# Design review: a minibinder for a carboxymuconolactone decarboxylase-like protein

The target is a carboxymuconolactone decarboxylase-like domain-containing protein from Pseudomonadota: MSRISPLSAPYPQDIQTAFDRIMGPGVPPLVLFSTLAKSERAWRKFMGGSLLDGSVLTLRQRELVINRVCARTGCEYEWGVHVLAFSKAAGLSREDIAETLRYPLNGTHWSADEAALLSTIDSLHDRATLSTAEFELAREHLNEEQILEVLMLAGFYRTVSYIANGLDLPLEKHAARFSAFNPG

The starting binder has 66 residues: ETLEEMRENLEAIVPAMFRFAYPDQIDDDTGEFNPEIQELYDASLELVEEIVEAVENGDDSMLSSR

Structure prediction before any mutation:
Amino acid sequence: MSRISPLSAPYPQDIQTAFDRIMGPGVPPLVLFSTLAKSERAWRKFMGGSLLDGSVLTLRQRELVINRVCARTGCEYEWGVHVLAFSKAAGLSREDIAETLRYPLNGTHWSADEAALLSTIDSLHDRATLSTAEFELAREHLNEEQILEVLMLAGFYRTVSYIANGLDLPLEKHAARFSAFNPG
Amino acid sequence: ETLEEMRENLEAIVPAMFRFAYPDQIDDDTGEFNPEIQELYDASLELVEEIVEAVENGDDSMLSSR
Repeated sequence: MSRISPLSAPYPQDIQTAFDRIMGPGVPPLVLFSTLAKSERAWRKFMGGSLLDGSVLTLRQRELVINRVCARTGCEYEWGVHVLAFSKAAGLSREDIAETLRYPLNGTHWSADEAALLSTIDSLHDRATLSTAEFELAREHLNEEQILEVLMLAGFYRTVSYIANGLDLPLEKHAARFSAFNPG
Repeated sequence: ETLEEMRENLEAIVPAMFRFAYPDQIDDDTGEFNPEIQELYDASLELVEEIVEAVENGDDSMLSSR
């Protein structure tokens, strides 16, 4: 049960317009959206801070970052909706998805560039920083613009994790579940 | 829950996540994304169809968590 009750219809006009655009007319909003909409300021900042429409990272790289952040924070809510919505399009196999949950990383599963990407997320999760060596390893595979994008995505999805976990948001029906993806 | 209701629930999440991710790439008249995003969206909808078909055949492994 959510610790903050989601906003109920009828909605303020700007919120209703946004929900209709995102969900389609007459479709109830995802719980994350209706919860954030309890504060118009929180909603506006959340919408304005989205990095999903960029091309600085490939879709696969973006989803690996997001999935790993949510795996490490235990945010099944956001991990689940991203796995369902984007994994096929991102070219993530079932094994890839399961391996985003494994800690420590399975070094024999990931290519060198993806291992560097995912280990960057682990360092940020554990220590909120990168050592010189960790930064240099990331730079072997990512340019400066891409590293900035990774850092910003990691921070944004940490914020999403705080909201979903901190407010105990109920999982979306039929979103992917951690238990369905057991790493080998 | 009926197969129709399951499809409706799955089709709430996938389209919403794409519209949230790519709001400036939707043709307001057709509701379709530009071609590059549309290909990605179509691939994700294919997964929804695979899930529904699997459940119709008695396999809910993609959905079950407990």

The binder's first helix runs from target H174, across the largely nonpolar stretch from V81 to F86, to a hydrophobic pocket formed by F33, F46, M47 and L52. The following binder loop passes target D53 and R62, and the second helix meets target K88 and A89.

All structures and binding outcomes here are model predictions, not measurements. Each round is compared with the reference, the best design so far, which only an improvement replaces.

## Round 1: A21->N

Scored A21->N. Verdict: predicted loss. Binder A21, at the end of the first helix, rests against target L52 and F86. Asparagine keeps both contacts, but probably fits poorly as a larger, polar group between nonpolar neighbours. The salt bridge from binder E46 to target K88 also disappears.

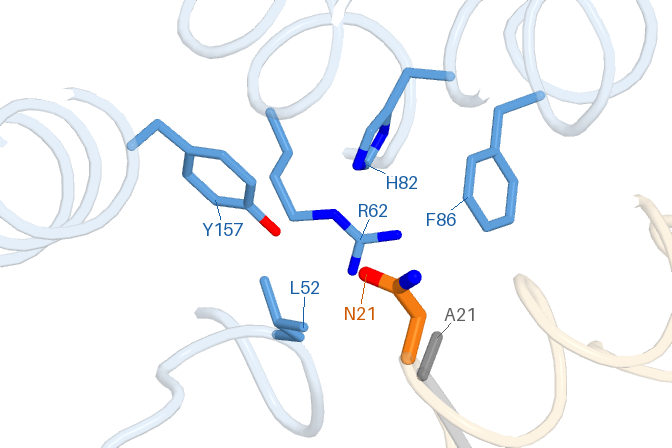
A21->N near target L52, H82 and F86, with the old side chain gray, the new one orange and target residues blue. Only one of the repeated predictions is pictured each time, with dashes for its possible hydrogen bonds; a bond that most other predictions lack is treated as absent in the text.

## Round 2: A21->I

With A21->I, the predicted association with the target deteriorates sharply. Isoleucine touches target F86 but loses L52, and farther along the helix, binder I13 leaves target E172 and A175. Since a hydrophobic replacement also fares badly, bulk is the likely problem: the branched side chain may displace the helix.

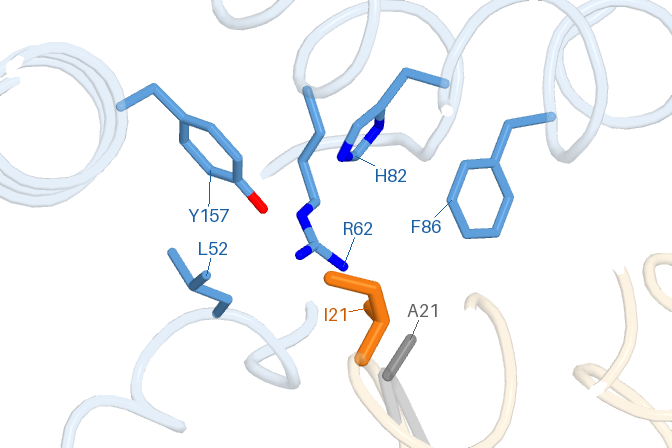
A21->I beside target L52, R62, H82 and F86.

## Round 3: L10->F, F20->Y and P23->V

The verdict on L10->F, F20->Y and P23->V is reduced predicted binding. Binder F10 keeps the leucine's contacts with target L84 and H174. Y20 stays in the hydrophobic pocket, adding target S50 and a hydrogen bond to the F46 backbone, while binder V23 adds packing against target R21. These contacts do not explain the loss, and no single change can be blamed.

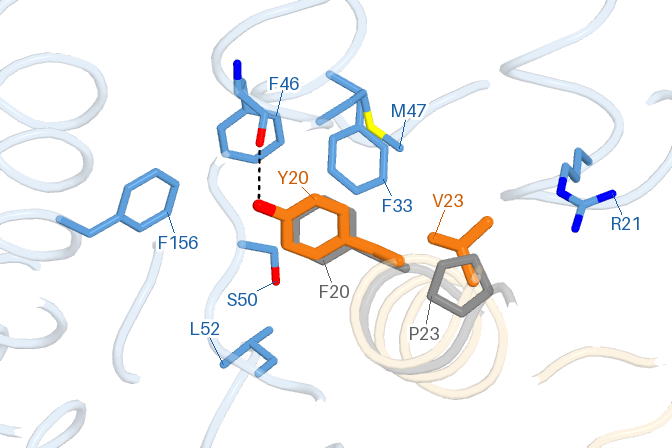
F20->Y and P23->V with target R21, F33, F46, M47, S50 and L52.

## Round 4: F18->R and A43->Q

Modeled together, F18->R and A43->Q appear to impair binding severely. In the reference, binder F18 lies against target F86, and A43 grazes target K88 and A89. The variant cannot be placed reliably, so its contacts are unknown. Replacing an aromatic contact with a charge is a plausible cause, though Q43 may contribute.

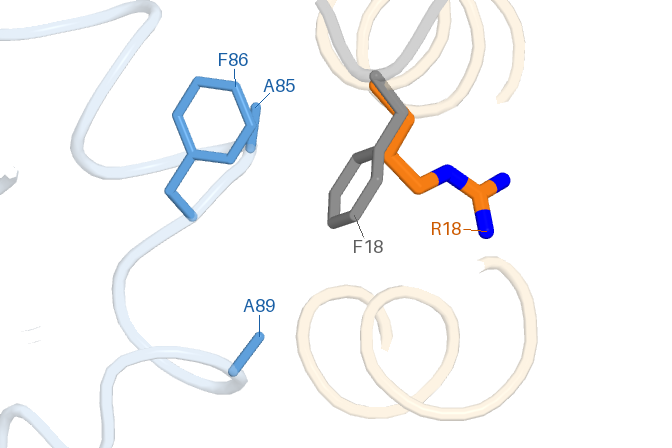
F18->R with target A85, F86 and A89.

## Round 5: F20->D and A21->V

Scored F20->D with A21->V. Verdict: large predicted loss. Binder D20 gives up target F46, M47 and L52, touching only I22 and F33, and a carboxylate is costly in such nonpolar surroundings. V21 retains target L52 and F86, yet binder I13 loses the same contacts as in round 2. Either charge at 20 or crowding at 21 could be responsible.

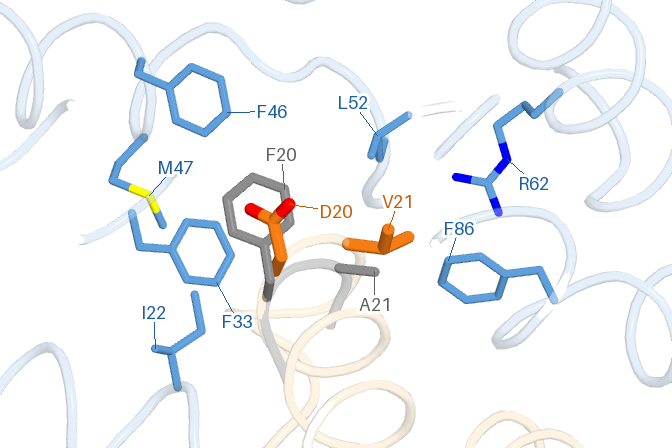
F20->D and A21->V among target I22, F33, F46, M47, L52 and F86.

## Round 6: M6->Q

With M6->Q, the predicted association weakens. Both side chains lie against target H174 from the binder's first helix, but glutamine offers the ring a more polar surface, which may suit it less. Binder I13 also slips off target E172, and binder V14 off target L84.

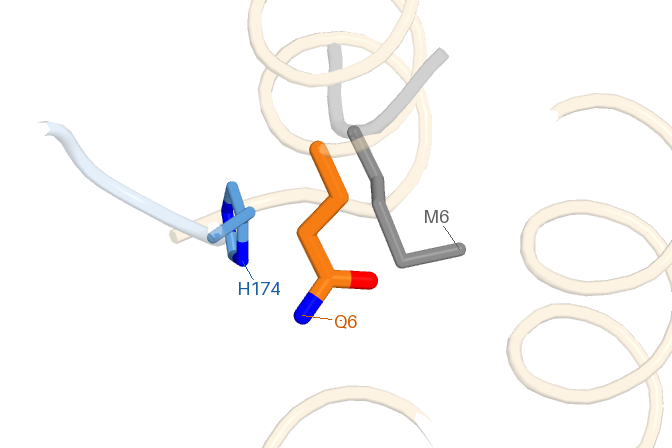
M6->Q next to target H174.

## Round 7: M62->F

The verdict on M62->F is improved predicted binding. Binder M62, in the C-terminal tail, has no consistent contact with the target. Phenylalanine settles against target L84, A176 and F181, and the backbone of binder S61 gains a hydrogen bond to target R94. The ring probably anchors the tail on previously unused hydrophobic surface. This design becomes the reference.

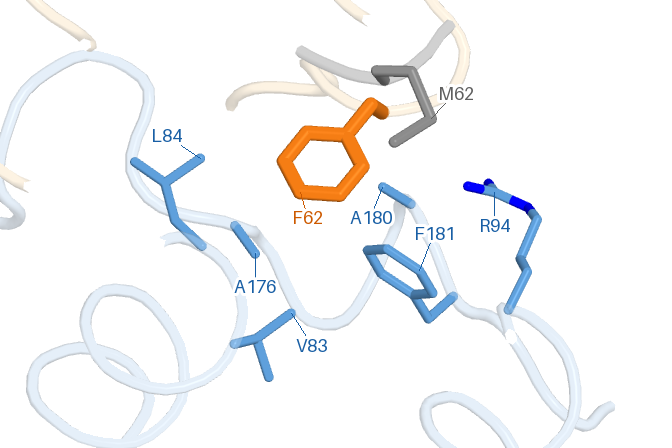
M62->F with target L84, R94, A176 and F181.

## Round 8: L47->E

The change modeled here is L47->E, and it appears to leave binding about the same. On the binder's second helix, both residues lie against target K88. Glutamate forms no salt bridge with that lysine, and the one from binder E46 is lost. The change is not kept.

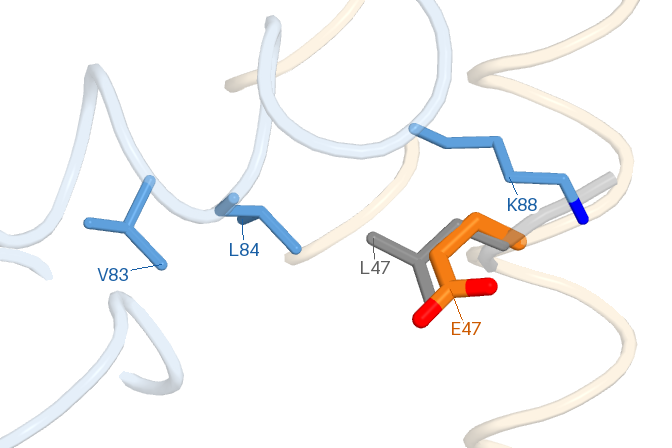
L47->E near target V83, L84 and K88.

## Round 9: A12->V and F20->N

Scored A12->V with F20->N. Verdict: predicted to be neutral. Binder V12 firms up a marginal contact with target V27, while N20 keeps only target F33 of the pocket residues. Losing so much packing costs surprisingly little. Valine may compensate, or the ring may matter less than its contacts suggest. Neither change is kept.

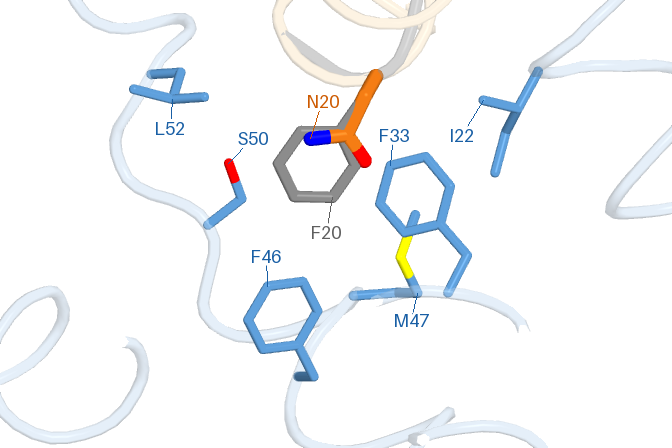
F20->N with target F33, F46, M47 and L52.

## Round 10: V14->Y and M17->F

With V14->Y and M17->F, the association is predicted to deteriorate. Binder Y14 keeps target L84, hydrogen-bonds to its backbone and adds A85. F17 holds target V81 and A85 and gains L84, but loses the methionine's contacts with H82 and F86. Binder E1 and N9 also lose packing on target H174. Two rings may be too bulky here, though their effects cannot be separated.

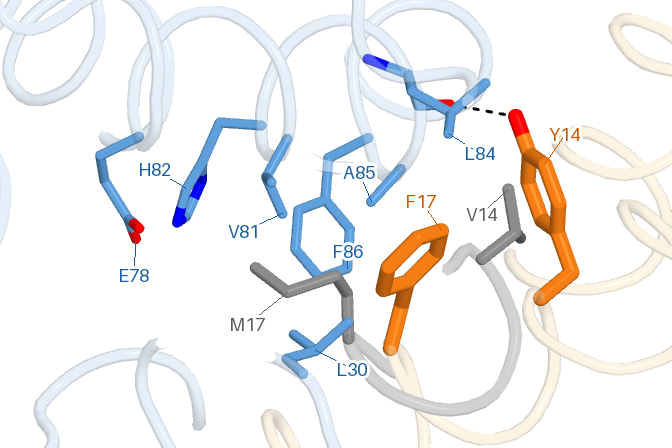
V14->Y and M17->F against target V81, H82, L84, A85 and F86.

## Round 11: N9->D, D24->S and D28->E

The verdict on N9->D, D24->S and D28->E is essentially unchanged predicted binding. Binder D9 keeps target K173 and H174, adding a hydrogen bond to the histidine. In the binder loop, S24 replaces a like-charge encounter with target D53 by hydrogen bonds, while E28 loses a faint contact with target R21. The new bonds bring no net benefit, and the reference stays.

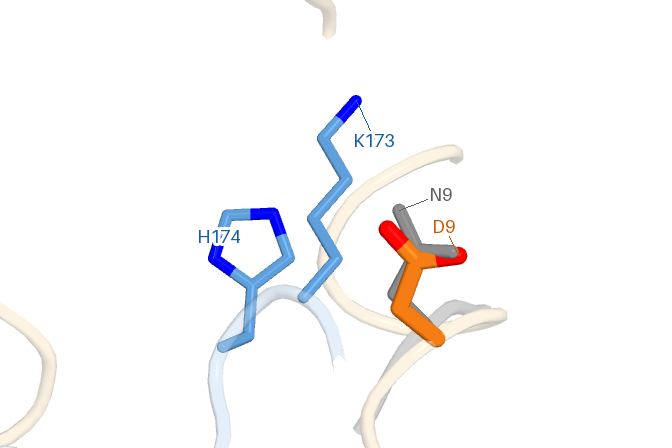
N9->D beside target K173 and H174.

## Round 12: Y22->E

Y22->E, as modeled, appears to impair binding. In the loop, binder Y22 lies against target D53 and hydrogen-bonds to target R62. Glutamate only brushes them, and binder A21 loses target F86. Although an acid might pair with arginine, this one probably lacks the reach and brings negative charge near D53.

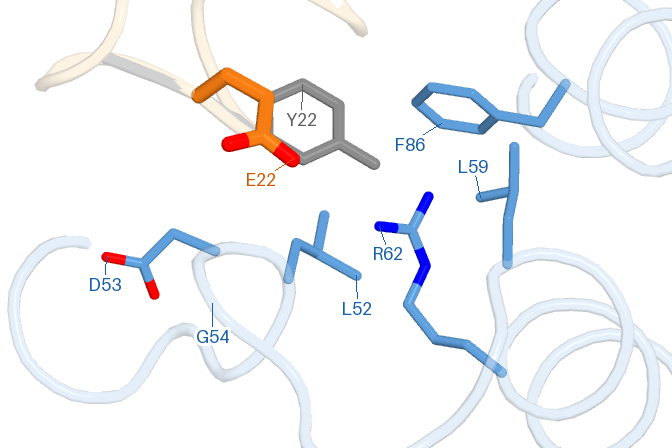
Y22->E with target L52, D53, G54 and R62.

## Round 13: M6->I and A43->L

Scored M6->I with A43->L. Verdict: predicted gain. Binder I6 keeps a nonpolar contact with target H174, and binder N9 gains a hydrogen bond to that histidine. On the second helix, L43 packs against target A89, which alanine scarcely reached. Closer hydrophobic packing is a plausible explanation, but neither change is tested alone. Both enter the reference.

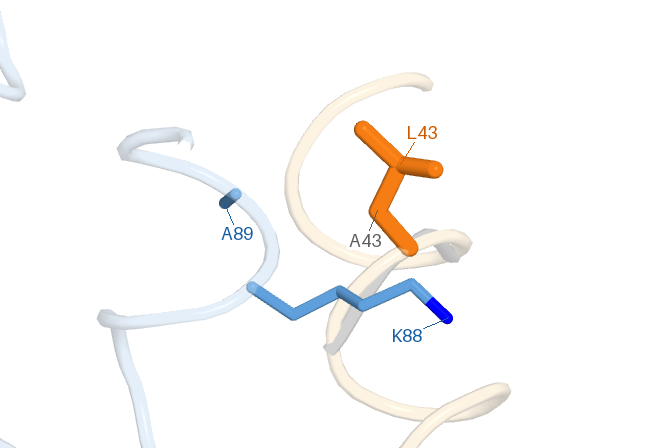
A43->L beside target K88 and A89.

## Round 14: P15->R, D24->S and L63->F

With P15->R, D24->S and L63->F, the predicted association improves. Binder P15 hardly reaches target I22, whereas R15 hydrogen-bonds to the backbone of target M23. Removing proline may also steady the helix. S24 again trades repulsion for hydrogen bonds with target D53. In the tail, F63 keeps target H174 and adds a backbone hydrogen bond to target R177.

Binder E1 also gains a salt bridge to target K173, while binder I13 loses target E172 and A175. All three changes are carried forward and share the credit, although D24->S was part of a neutral set in round 11.

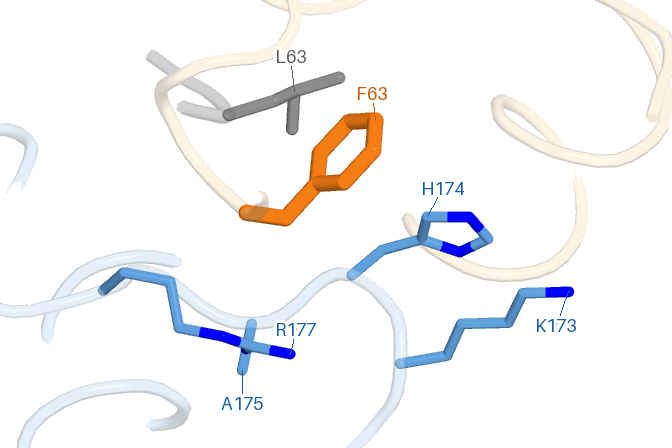
L63->F with target K173, H174, A175 and R177.

## Round 15: A16->G

The verdict on A16->G is little change in predicted binding. Binder A16, in the first helix, touches target M23 and L30. Glycine largely gives up this packing, but binder M17 picks up L30, which may offset it. Alanine stays.

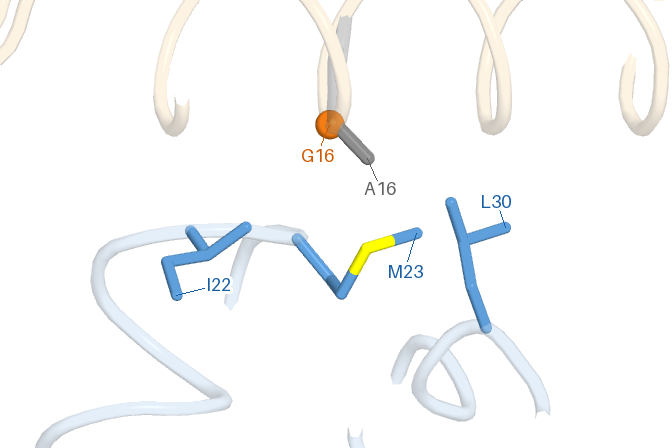
A16->G near target I22, M23 and L30.

## Round 16: A21->G

Modeling A21->G appears to leave binding about where it was. Glycine loses the packing on target L52 and F86 but preserves the backbone hydrogen bond between binder position 21 and target D53. Together with the earlier variants, this suggests that staying small matters more here than the methyl group's contacts. Alanine is retained.

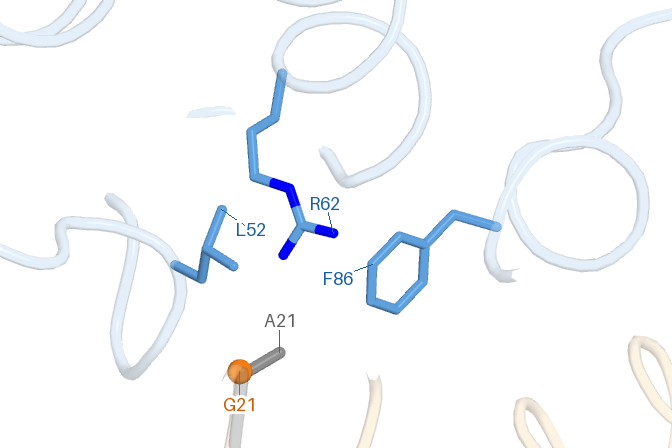
A21->G with target L52, R62 and F86.

## What the target wants

The best design comes from round 14 and carries M6->I, P15->R, D24->S, A43->L, M62->F and L63->F: ETLEEIRENLEAIVRAMFRFAYPSQIDDDTGEFNPEIQELYDLSLELVEEIVEAVENGDDSFFSSR

Its interface is modeled with confidence, and its predicted binding is far better than that of the starting design.

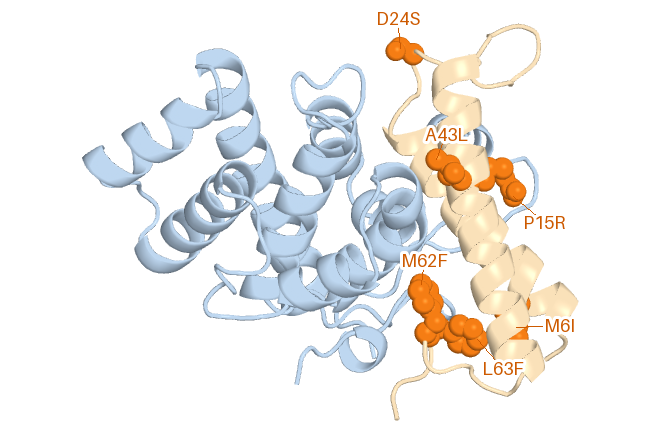
The final complex, with the target pale blue, the binder pale orange and side chains that differ from the start as orange spheres.

The predictions favor a nonpolar first-helix face, with binder L10, I13, V14, M17 and F18 covering target V81 to F86, and a hydrophobic residue at binder position 6 against target H174. Binder F20 fills the pocket around target F46, though one design tolerates asparagine there. Position 21 is best kept as alanine or glycine, and position 22 favors tyrosine over glutamate beside target D53 and R62.

The clearest single predicted gain is phenylalanine at binder position 62, against target L84, A176 and F181. Supported only in combination are binder I6 with L43, which reaches target A89, and R15 with S24 and F63, which add hydrogen bonds around the edge of the site.

The predictions argue against larger residues at binder position 21, glutamine at 6 and glutamate at 22. With less certainty, because they come paired with other changes, they also disfavor charges at 18 or 20 and aromatic rings at both 14 and 17.